# Side-chain replacements in a minibinder against a DUF442 phosphohydrolase

A surface that mixes acidic, basic and aromatic side chains on neighboring loops poses a problem: a binder must cover the rings while giving nearby charges suitable partners. Such a site lies on this target, a *Novosphingobium* phosphohydrolase of the DUF442 family, in the protein tyrosine phosphatase superfamily. All structures and binding outcomes here come from computation, not experiment.

Target sequence: MDTIINYIAITDRLGTAGQPTEAQFLKLCGDGLEVVINLAPDGLETSLPDEGALLSGLGVEYHHIPVPWNAPSVAQYRRFQDAMASAAGKRTLVHCQANYRVTAFIAPYAQAHLGWTRVEAEALLAQIWNSRPDFAMGEDWREFIAQARQAEGLPA

Starting binder: RKFKLKKDATSEELIKLLDDMLQDIKDGKITEEEFNEYKKEFRKNLKNSEEYKLFVVFLEGAEHTFAEKRK

Folding the sequences together gives this model.
Amino acid sequence: MDTIINYIAITDRLGTAGQPTEAQFLKLCGDGLEVVINLAPDGLETSLPDEGALLSGLGVEYHHIPVPWNAPSVAQYRRFQDAMASAAGKRTLVHCQANYRVTAFIAPYAQAHLGWTRVEAEALLAQIWNSRPDFAMGEDWREFIAQARQAEGLPA
Amino acid sequence: RKFKLKKDATSEELIKLLDDMLQDIKDGKITEEEFNEYKKEFRKNLKNSEEYKLFVVFLEGAEHTFAEKRK
């Protein structure tokens, strides 16, 4: 069985990944998945049609917070904070297309809420964002992460 | 230039093809309309999960590049 693209476990109950297939979602739900937070915009080549309807029909709490590549924002990060609060204590997957958006959101969140050091957060980012040298994190995403840290009361 | 994924392409050949396409996108040699047609063609011809993963990372880079160009 293939693993979900770029899957990274954060805690016993919290995983991150790129886009799961329908079969992967069905397996996760059979294993007790309770919450999905999707940061991918609509209409990507990898998008699962009717993902929200599928998951809601399986009893999974679903949050869709589309994050475009050219405009990550603190407003989207605030929506993410609310979704994570709703997911507290539940078996949760946060996904996008390939885990780039998700690790950028999870890194400041884990520092603020999961007891992670900045070193641990940077290691998570590097695991995904440094995996291909021709696809390095640009200044807009560095600025977003700084803003998300500031929104959490952390140093930028 | 035209890009085609051959049925018998090795992983190394796929990686080079996708890197060359991404470079041509960065250089403005492939329009977003042409890219959308390439996406459909390539998706049909991926052989396995490893090729799919390579394709998805390419999609991220291409999507980002076109988003930057719209600014």
């Amino acid at each position: 069985m293939d693993t979900i693209i770029n899957y990274i476990a954060i805690t016993d109950r919290l995983g991150t990944a790129g886009q799961p297939t329908e079969a992967q979602f069905l397996k996760l739900c059979g294993d007790g998945l309770e919450v999905v937070i999707n940061l991918a915009p609509d209409g990507l080549e990898t998008s699962l049609p009717d993902e929200g309807a599928l998951l809601s029909g399986l009893g999974v709490e679903y949050h869709h917070i589309p994050v475009p590549w050219n405009a990550p924002s603190v407003a989207q990060y605030r929506r993410f904070q609310d979704a994570m609060a709703s997911a507290a204590g539940k078996r949760t997957l946060v996904h996008c297309q390939a885990n780039y958006r998700v690790t950028a959101f999870i890194a400041p969140y884990a520092q603020a809420h999961l007891g992670w050091t900045r070193v641990e957060a940077e290691a998570l980012l590097a695991q995904i964002w440094n995996s291909r040298p021709d696809f390095a994190m640009g200044e807009d995403w560095r600025e977003f992460i700084a803003q998300a840290r500031q929104a959490e009361g952390l140093p930028a | 230039r035209k890009f085609k994924l051959k049925k018998d392409a090795t992983s190394e050949e796929l990686i080079k093809l996708l890197d060359d396409m991404l470079q041509d996108i960065k250089d403005g040699k492939i329009t977003e309309e042409e890219f959308n047609e390439y996406k459909k063609e390539f998706r049909k011809n991926l052989k396995n999960s490893e090729e799919y993963k390579l394709f998805v990372v390419f999609l991220e880079g291409a999507e980002h590049t076109f988003a930057e160009k719209r600014k």

The 71-residue binder lays its third helix across the site, with further contacts from the first two helices and the C-terminus. Each round makes replacements in the parent, the best design so far. Replaced residues always belong to the binder.

## Round 1: Lys53Leu and Glu60Asp

Lys53 rests against target Ile5. Glu60 forms a salt bridge with target Arg101, hydrogen-bonds to Gln97 and lies against Ala98, Tyr100 and Phe135. The variant ranks worse and has no reliable binding pose. The shorter aspartate may fall short of its partners, but the leucine could also be responsible.

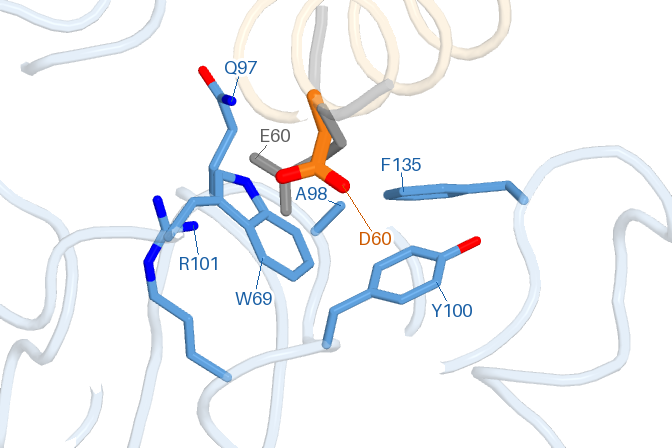
Glu60Asp is overlaid on the parent's pose near target Gln97, Tyr100 and Arg101, with the old side chain gray, the new one orange and target residues blue. Here and below, any dashes link polar atoms that lie close in one sampled model; a bond that most other predictions lack is treated as absent in the text.

## Round 2: Glu60Gln

Glutamine keeps the length of Glu60 but removes the charge that pairs with target Arg101. The replacement is predicted to be deleterious. Its placement is uncertain, though this parent may depend on the salt bridge.

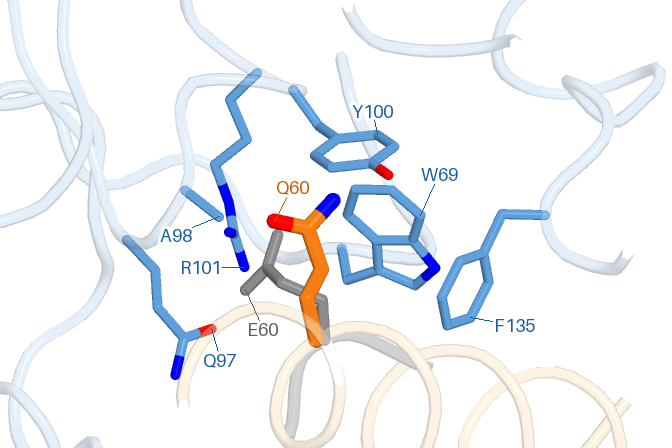
Glu60Gln is shown with target Gln97, Arg101 and Phe135.

## Round 3: Glu60Pro and Lys71Leu

Both old residues form salt bridges, Glu60 with target Arg101 and Lys71 with target Asp140; Lys71 also touches target Asn70. The pair ranks worse, with no dependable pose. Neither new residue can pair with a charge, and proline may also distort the helix.

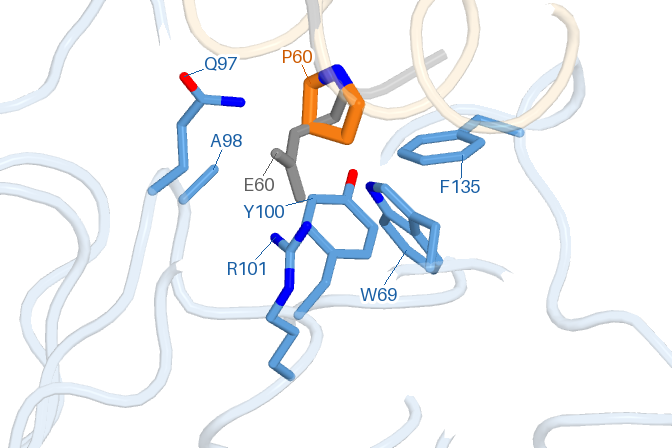
Glu60Pro is overlaid on the parent's pose near target Gln97, Tyr100 and Arg101.

## Round 4: Lys53His

Histidine puts a ring in place of the flexible lysine lying against target Ile5. This design ranks worse than the parent. The model cannot place it with confidence, leaving the cause unclear.

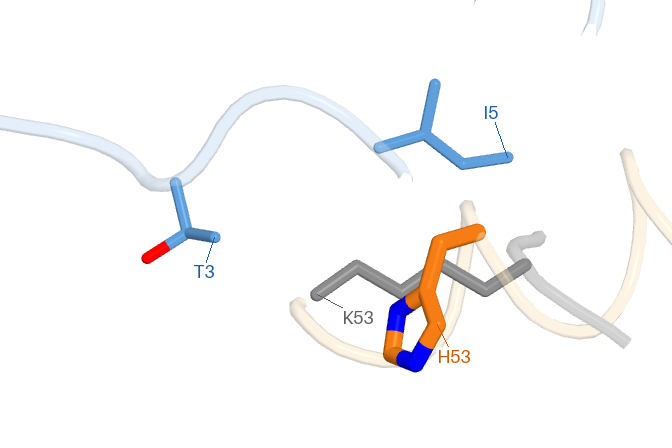
Lys53His is shown with target Thr3 and Ile5.

## Round 5: Leu59Asn

Leu59 packs against target Glu45. Asparagine here is predicted to be deleterious, and the binding mode is unresolved. A small amide probably offers less packing surface and supports the helix less well.

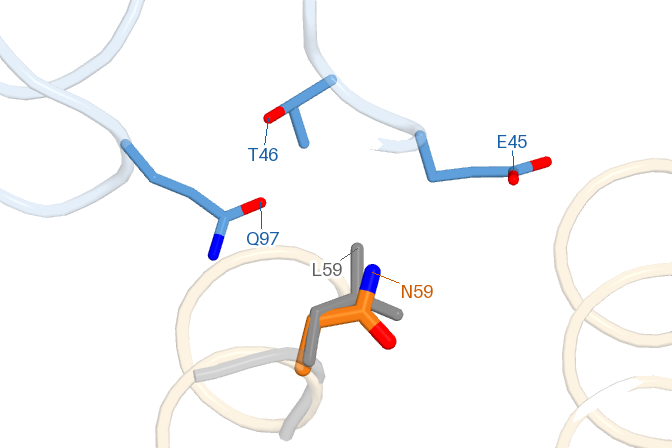
Leu59Asn is shown with target Glu45, Thr46 and Gln97.

## Round 6: His64Asn

His64 sits against two aromatic target residues, Trp69 and Phe135. With asparagine, the design ranks worse and lacks a trustworthy pose. The amide can still hydrogen-bond, so the missing ring is a plausible cause.

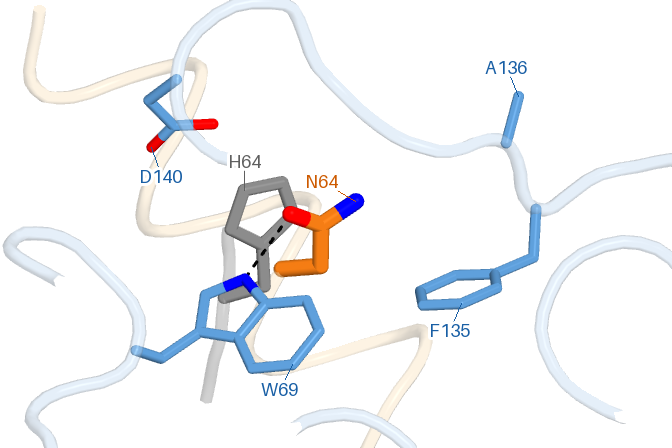
His64Asn is shown with target Trp69, Phe135 and Ala136.

## Round 7: Lys39Arg

Lys39, on the second helix, touches target Glu45 without forming a salt bridge. The variant ranks far better and becomes the parent.

Arg39 does form that bridge, probably because its longer side chain and broad guanidinium group engage the carboxylate more readily. Elsewhere, binder Lys53 gains a hydrogen bond to target Thr3, while binder Glu63 loses its bond to target Gln97 and binder Ala67 eases away from target Asn70.

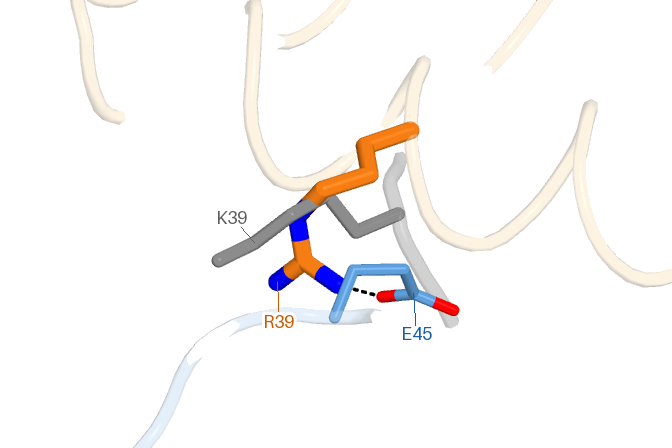
Lys39Arg is shown with target Glu45.

## Round 8: Ile15Gln, Glu60Gln and Gly61Gln

Ile15 has no consistent target contact, and Gly61 only grazes target Phe135. Glu60 retains its bonds to target Arg101 and Gln97 and its surrounding packing. Together the replacements are predicted to be beneficial, and all three are carried forward.

Gln15 and Gln61 both pack against target Arg132, and Gln61 also covers Phe135. Gln60 hydrogen-bonds to target Arg101 and touches Trp69 and Tyr100. Binder Glu68 gains a hydrogen bond to target Asn70, while binder Arg43 leaves target Glu45 and binder Glu63 loses a salt bridge to target Arg101. Glu60Gln alone ranked worse in round 2, so the added packing or the presence of Arg39 may compensate for the lost charge.

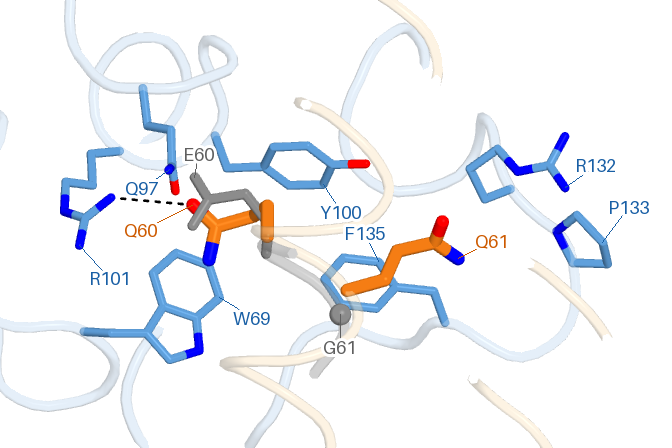
Glu60Gln and Gly61Gln are shown with target Trp69, Arg101, Arg132 and Phe135.

## Round 9: Lys26His and Lys53Tyr

Lys26 hydrogen-bonds to the backbone of target Asp134. Lys53 does likewise with target Thr3 and packs against Ile5. The result ranks far worse.

His26 scarcely reaches its partner, and Tyr53 keeps only the packing. Binder Gln15 and Val57 also leave target Arg132, although new contacts appear at binder Leu22, Gln60 and Gln61. Losing both bonds to the target backbone may explain the drop, but neither replacement is isolated.

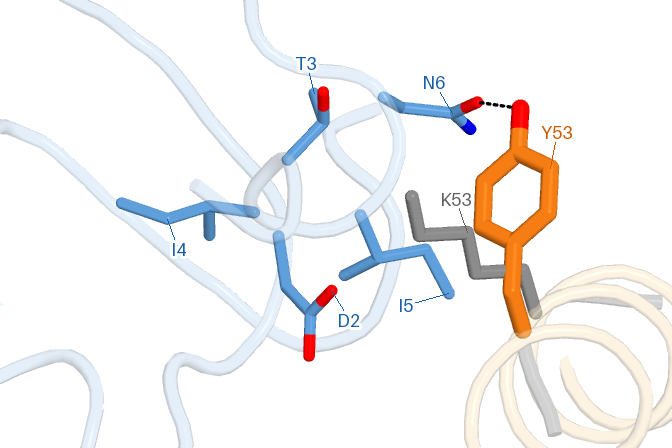
Lys53Tyr is shown with target Thr3, Ile4 and Ile5.

## Round 10: Lys53His and Phe55Tyr

Lys53 again holds the target's Thr3 backbone and Ile5, while Phe55 just brushes target Glu45. This pair ranks better, giving a new parent.

His53 preserves both contacts of the lysine. Tyr55 packs against target Glu45 and hydrogen-bonds to it, as its added hydroxyl allows. That bond is a plausible source of the gain, particularly since Lys53His was unfavorable in the starting design, but the tyrosine is not tested alone.

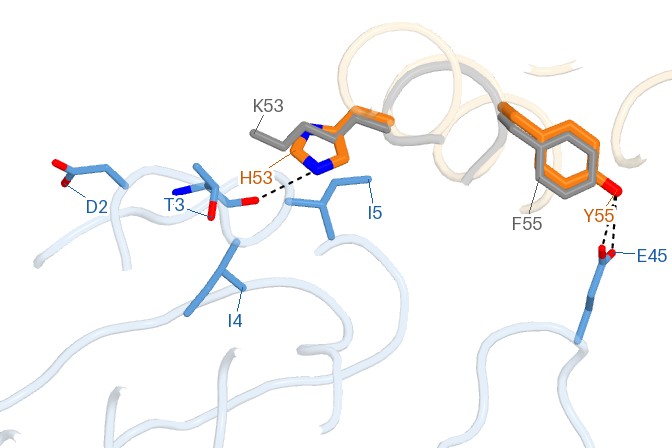
Lys53His and Phe55Tyr are shown with target Thr3, Ile5 and Glu45.

## Round 11: His64Gly and Lys69Leu

In this parent, His64 lies against target Trp69 and Phe135 and hydrogen-bonds to Trp69 and the Ala136 backbone. The binder's Lys69 has no lasting target contact. The pair is predicted to be strongly deleterious, and no convincing pose emerges. Suspicion falls on glycine, which removes a well-connected side chain.

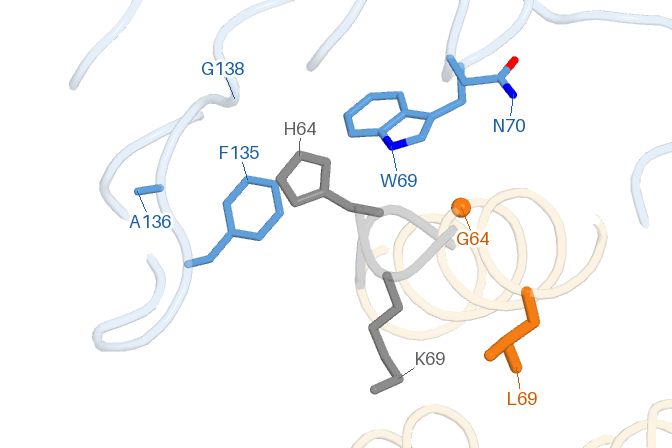
His64Gly and Lys69Leu are shown with target Trp69, Phe135 and Ala136.

## Round 12: His64Gly

The histidine that contacts target Trp69, Phe135 and Ala136 is now replaced alone. The design ranks far worse, again without a reliable pose. Glycine is therefore sufficient for a large loss, presumably by removing packing and hydrogen bonds while loosening the helix.

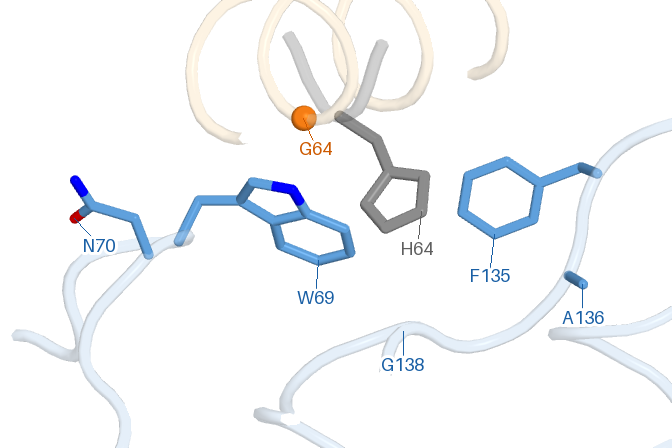
His64Gly is shown with target Trp69, Phe135 and Ala136.

## Round 13: Phe3His, Ser49Glu and His64Gly

Neither Phe3 nor Ser49 steadily contacts the target in this parent, whereas His64 meets its aromatic pair. The combination ranks far worse.

Gly64 hardly touches target Trp69, Glu49 only skims target Asp2 and Thr3, and His3 stays uninvolved. The hydrogen bonds from binder His53 and Glu68 disappear. The added replacements evidently cannot offset the glycine.

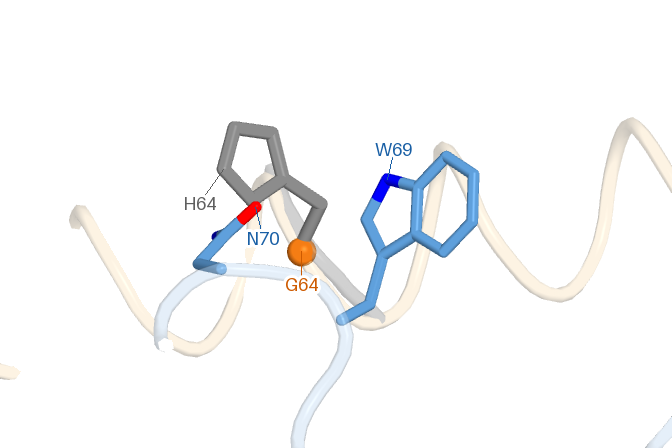
His64Gly is shown near target Trp69 and Asn70, with the parent overlaid on the variant's pose.

## Round 14: Glu68His

Glu68 hydrogen-bonds to target Asn70 but sits near the like-charged target Asp140. Histidine is predicted to be strongly deleterious, leaving the pose uncertain. The glutamate's hydrogen bond may matter more than any repulsion it suffers.

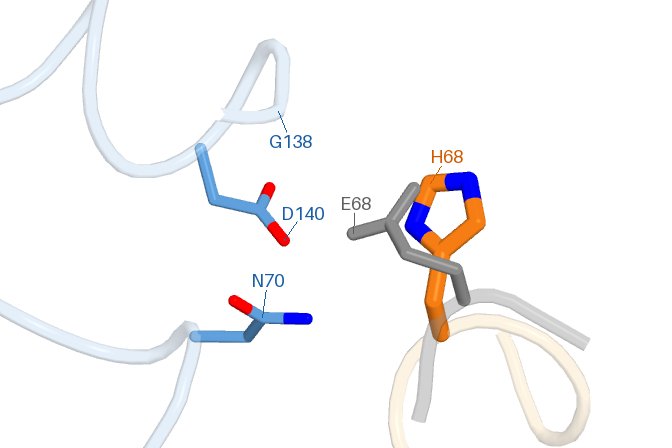
Glu68His is overlaid on the parent's pose near target Asn70 and Asp140.

## Round 15: Asp19Gly, Arg39Tyr and Gln60Met

Asp19 and Arg39 form salt bridges with target Arg132 and Glu45, respectively, and Gln60 hydrogen-bonds to target Arg101. The variant ranks far worse and cannot be placed reliably. Removing three polar anchors is a likely cause, though their shares cannot be separated.

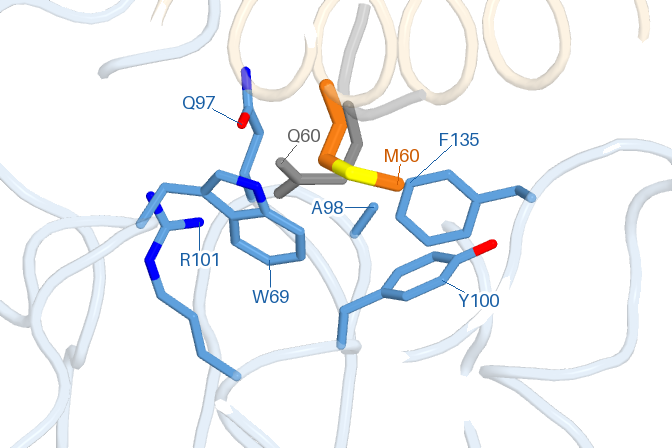
Gln60Met is shown with target Trp69, Tyr100 and Arg101.

## Round 16: His64Ile

Isoleucine substitutes a branched hydrocarbon for the ring that packs and hydrogen-bonds at target Trp69, Phe135 and Ala136. The prediction is strongly deleterious, with no settled pose. Taken with asparagine and glycine, this suggests that the position needs both a flat shape and polar atoms.

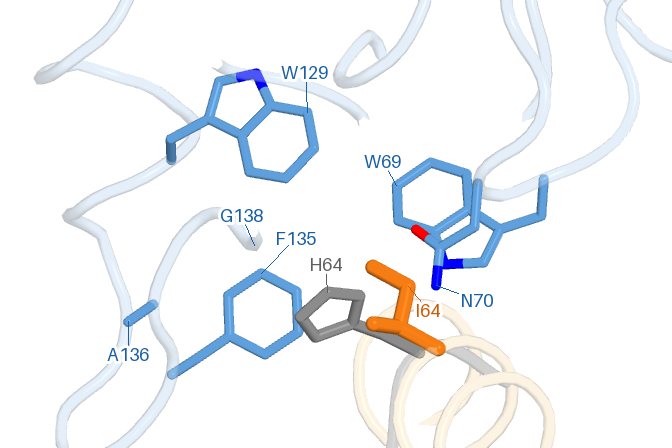
His64Ile is overlaid on the parent's pose near target Trp69, Phe135 and Ala136.

## Round 17: Lys29Leu, Ser49Glu and Thr65Ile

None of the three old residues holds a steady target contact. The set is predicted to be neutral, so the parent stays.

Leu29 and Ile65 remain uninvolved, and binder Val57 leaves target Arg132. Glu49 hydrogen-bonds to the target's Thr3 backbone but presses against the negatively charged Asp2, effects that may cancel.

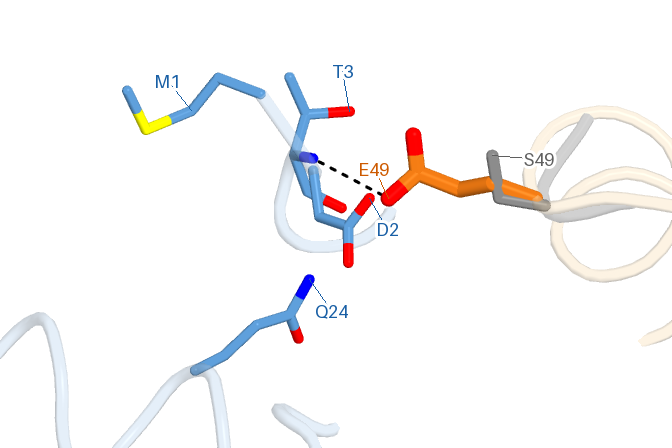
Ser49Glu is shown with target Asp2 and Thr3.

## Round 18: Ser49Glu, Thr65Ile and Ala67Ser

Ser49 and Thr65 lack regular partners, and Ala67 lightly touches target Trp69 and Asn70. The variant ranks about level with the parent and is not kept. Ser67 is as marginal as alanine, Ile65 gains no contact, and Glu49 repeats its apparent trade-off.

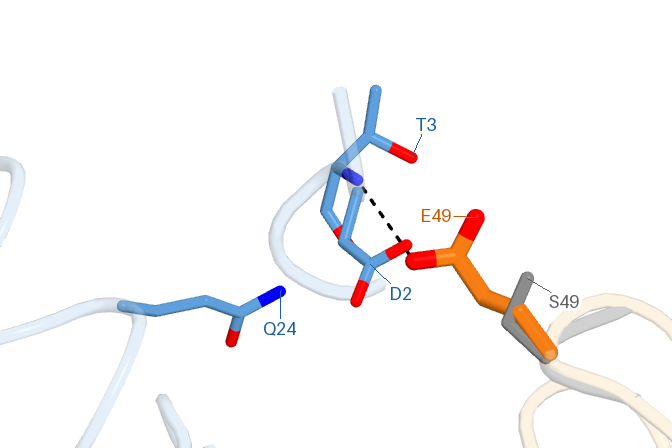
Ser49Glu is shown with target Asp2, Thr3 and Gln24.

## Round 19: Lys6Pro and Ser49Glu

Lys6, in a loop, and Ser49 make no sustained contact with the target. The predicted effect is neutral, and the parent is retained. Pro6 stays off the interface, while Glu49 again bonds to target Thr3 beside the like charge of Asp2.

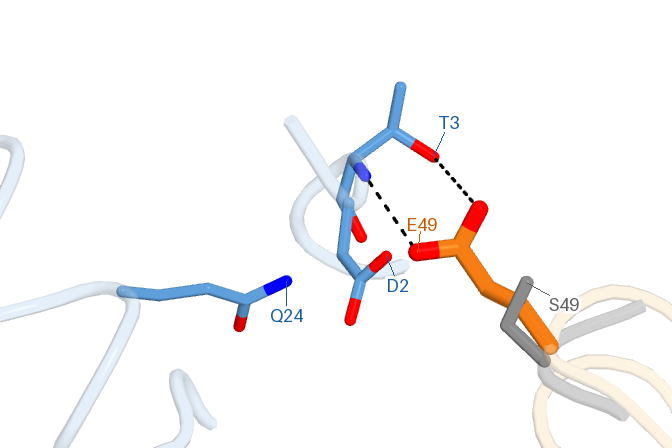
Ser49Glu is shown beside target Asp2 and Thr3.

## The resulting design

The best design comes from round 10 and carries Ile15Gln, Lys39Arg, Lys53His, Phe55Tyr, Glu60Gln and Gly61Gln. It ranks far better than the start, and its interface is modelled with confidence.

Final binder: RKFKLKKDATSEELQKLLDDMLQDIKDGKITEEEFNEYRKEFRKNLKNSEEYHLYVVFLQQAEHTFAEKRK

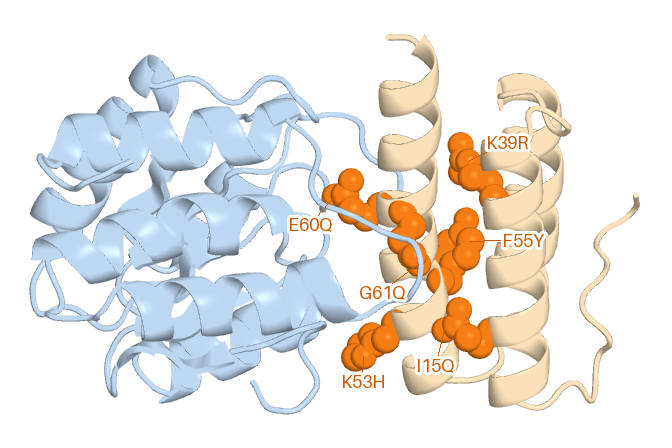
The final complex is shown with the target pale blue, the binder pale orange and side chains that differ from the start as orange spheres.

## What the target wants from a binder

The predictions favor surrounding target Glu45 with complementary groups: arginine at binder position 39, leucine packing at 59 and probably a tyrosine hydroxyl at 55. At target Trp69 and Phe135 they favor binder His64, whose ring both packs and hydrogen-bonds. Binder Glu68 is worth keeping for target Asn70, despite the nearby Asp140, which binder Lys71 pairs with.

Target Arg101 appears to want a long hydrogen-bond acceptor at binder position 60, either glutamate or, in the later background, glutamine. Target Arg132 is met by binder Asp19 and by packing from Gln15, Val57 and Gln61. Binder Val56 covers target Ile5, while position 53 seems best served by a side chain that also bonds to the Thr3 backbone.

The predictions disfavor asparagine at binder position 59, asparagine, glycine or isoleucine at 64, histidine at 68, and stripping several polar anchors at once. Glutamate at 49, beside target Asp2, shows no advantage. Because Glu60Gln and Lys53His each rank worse alone yet belong to later improvements, a replacement is best judged together with the design that carries it.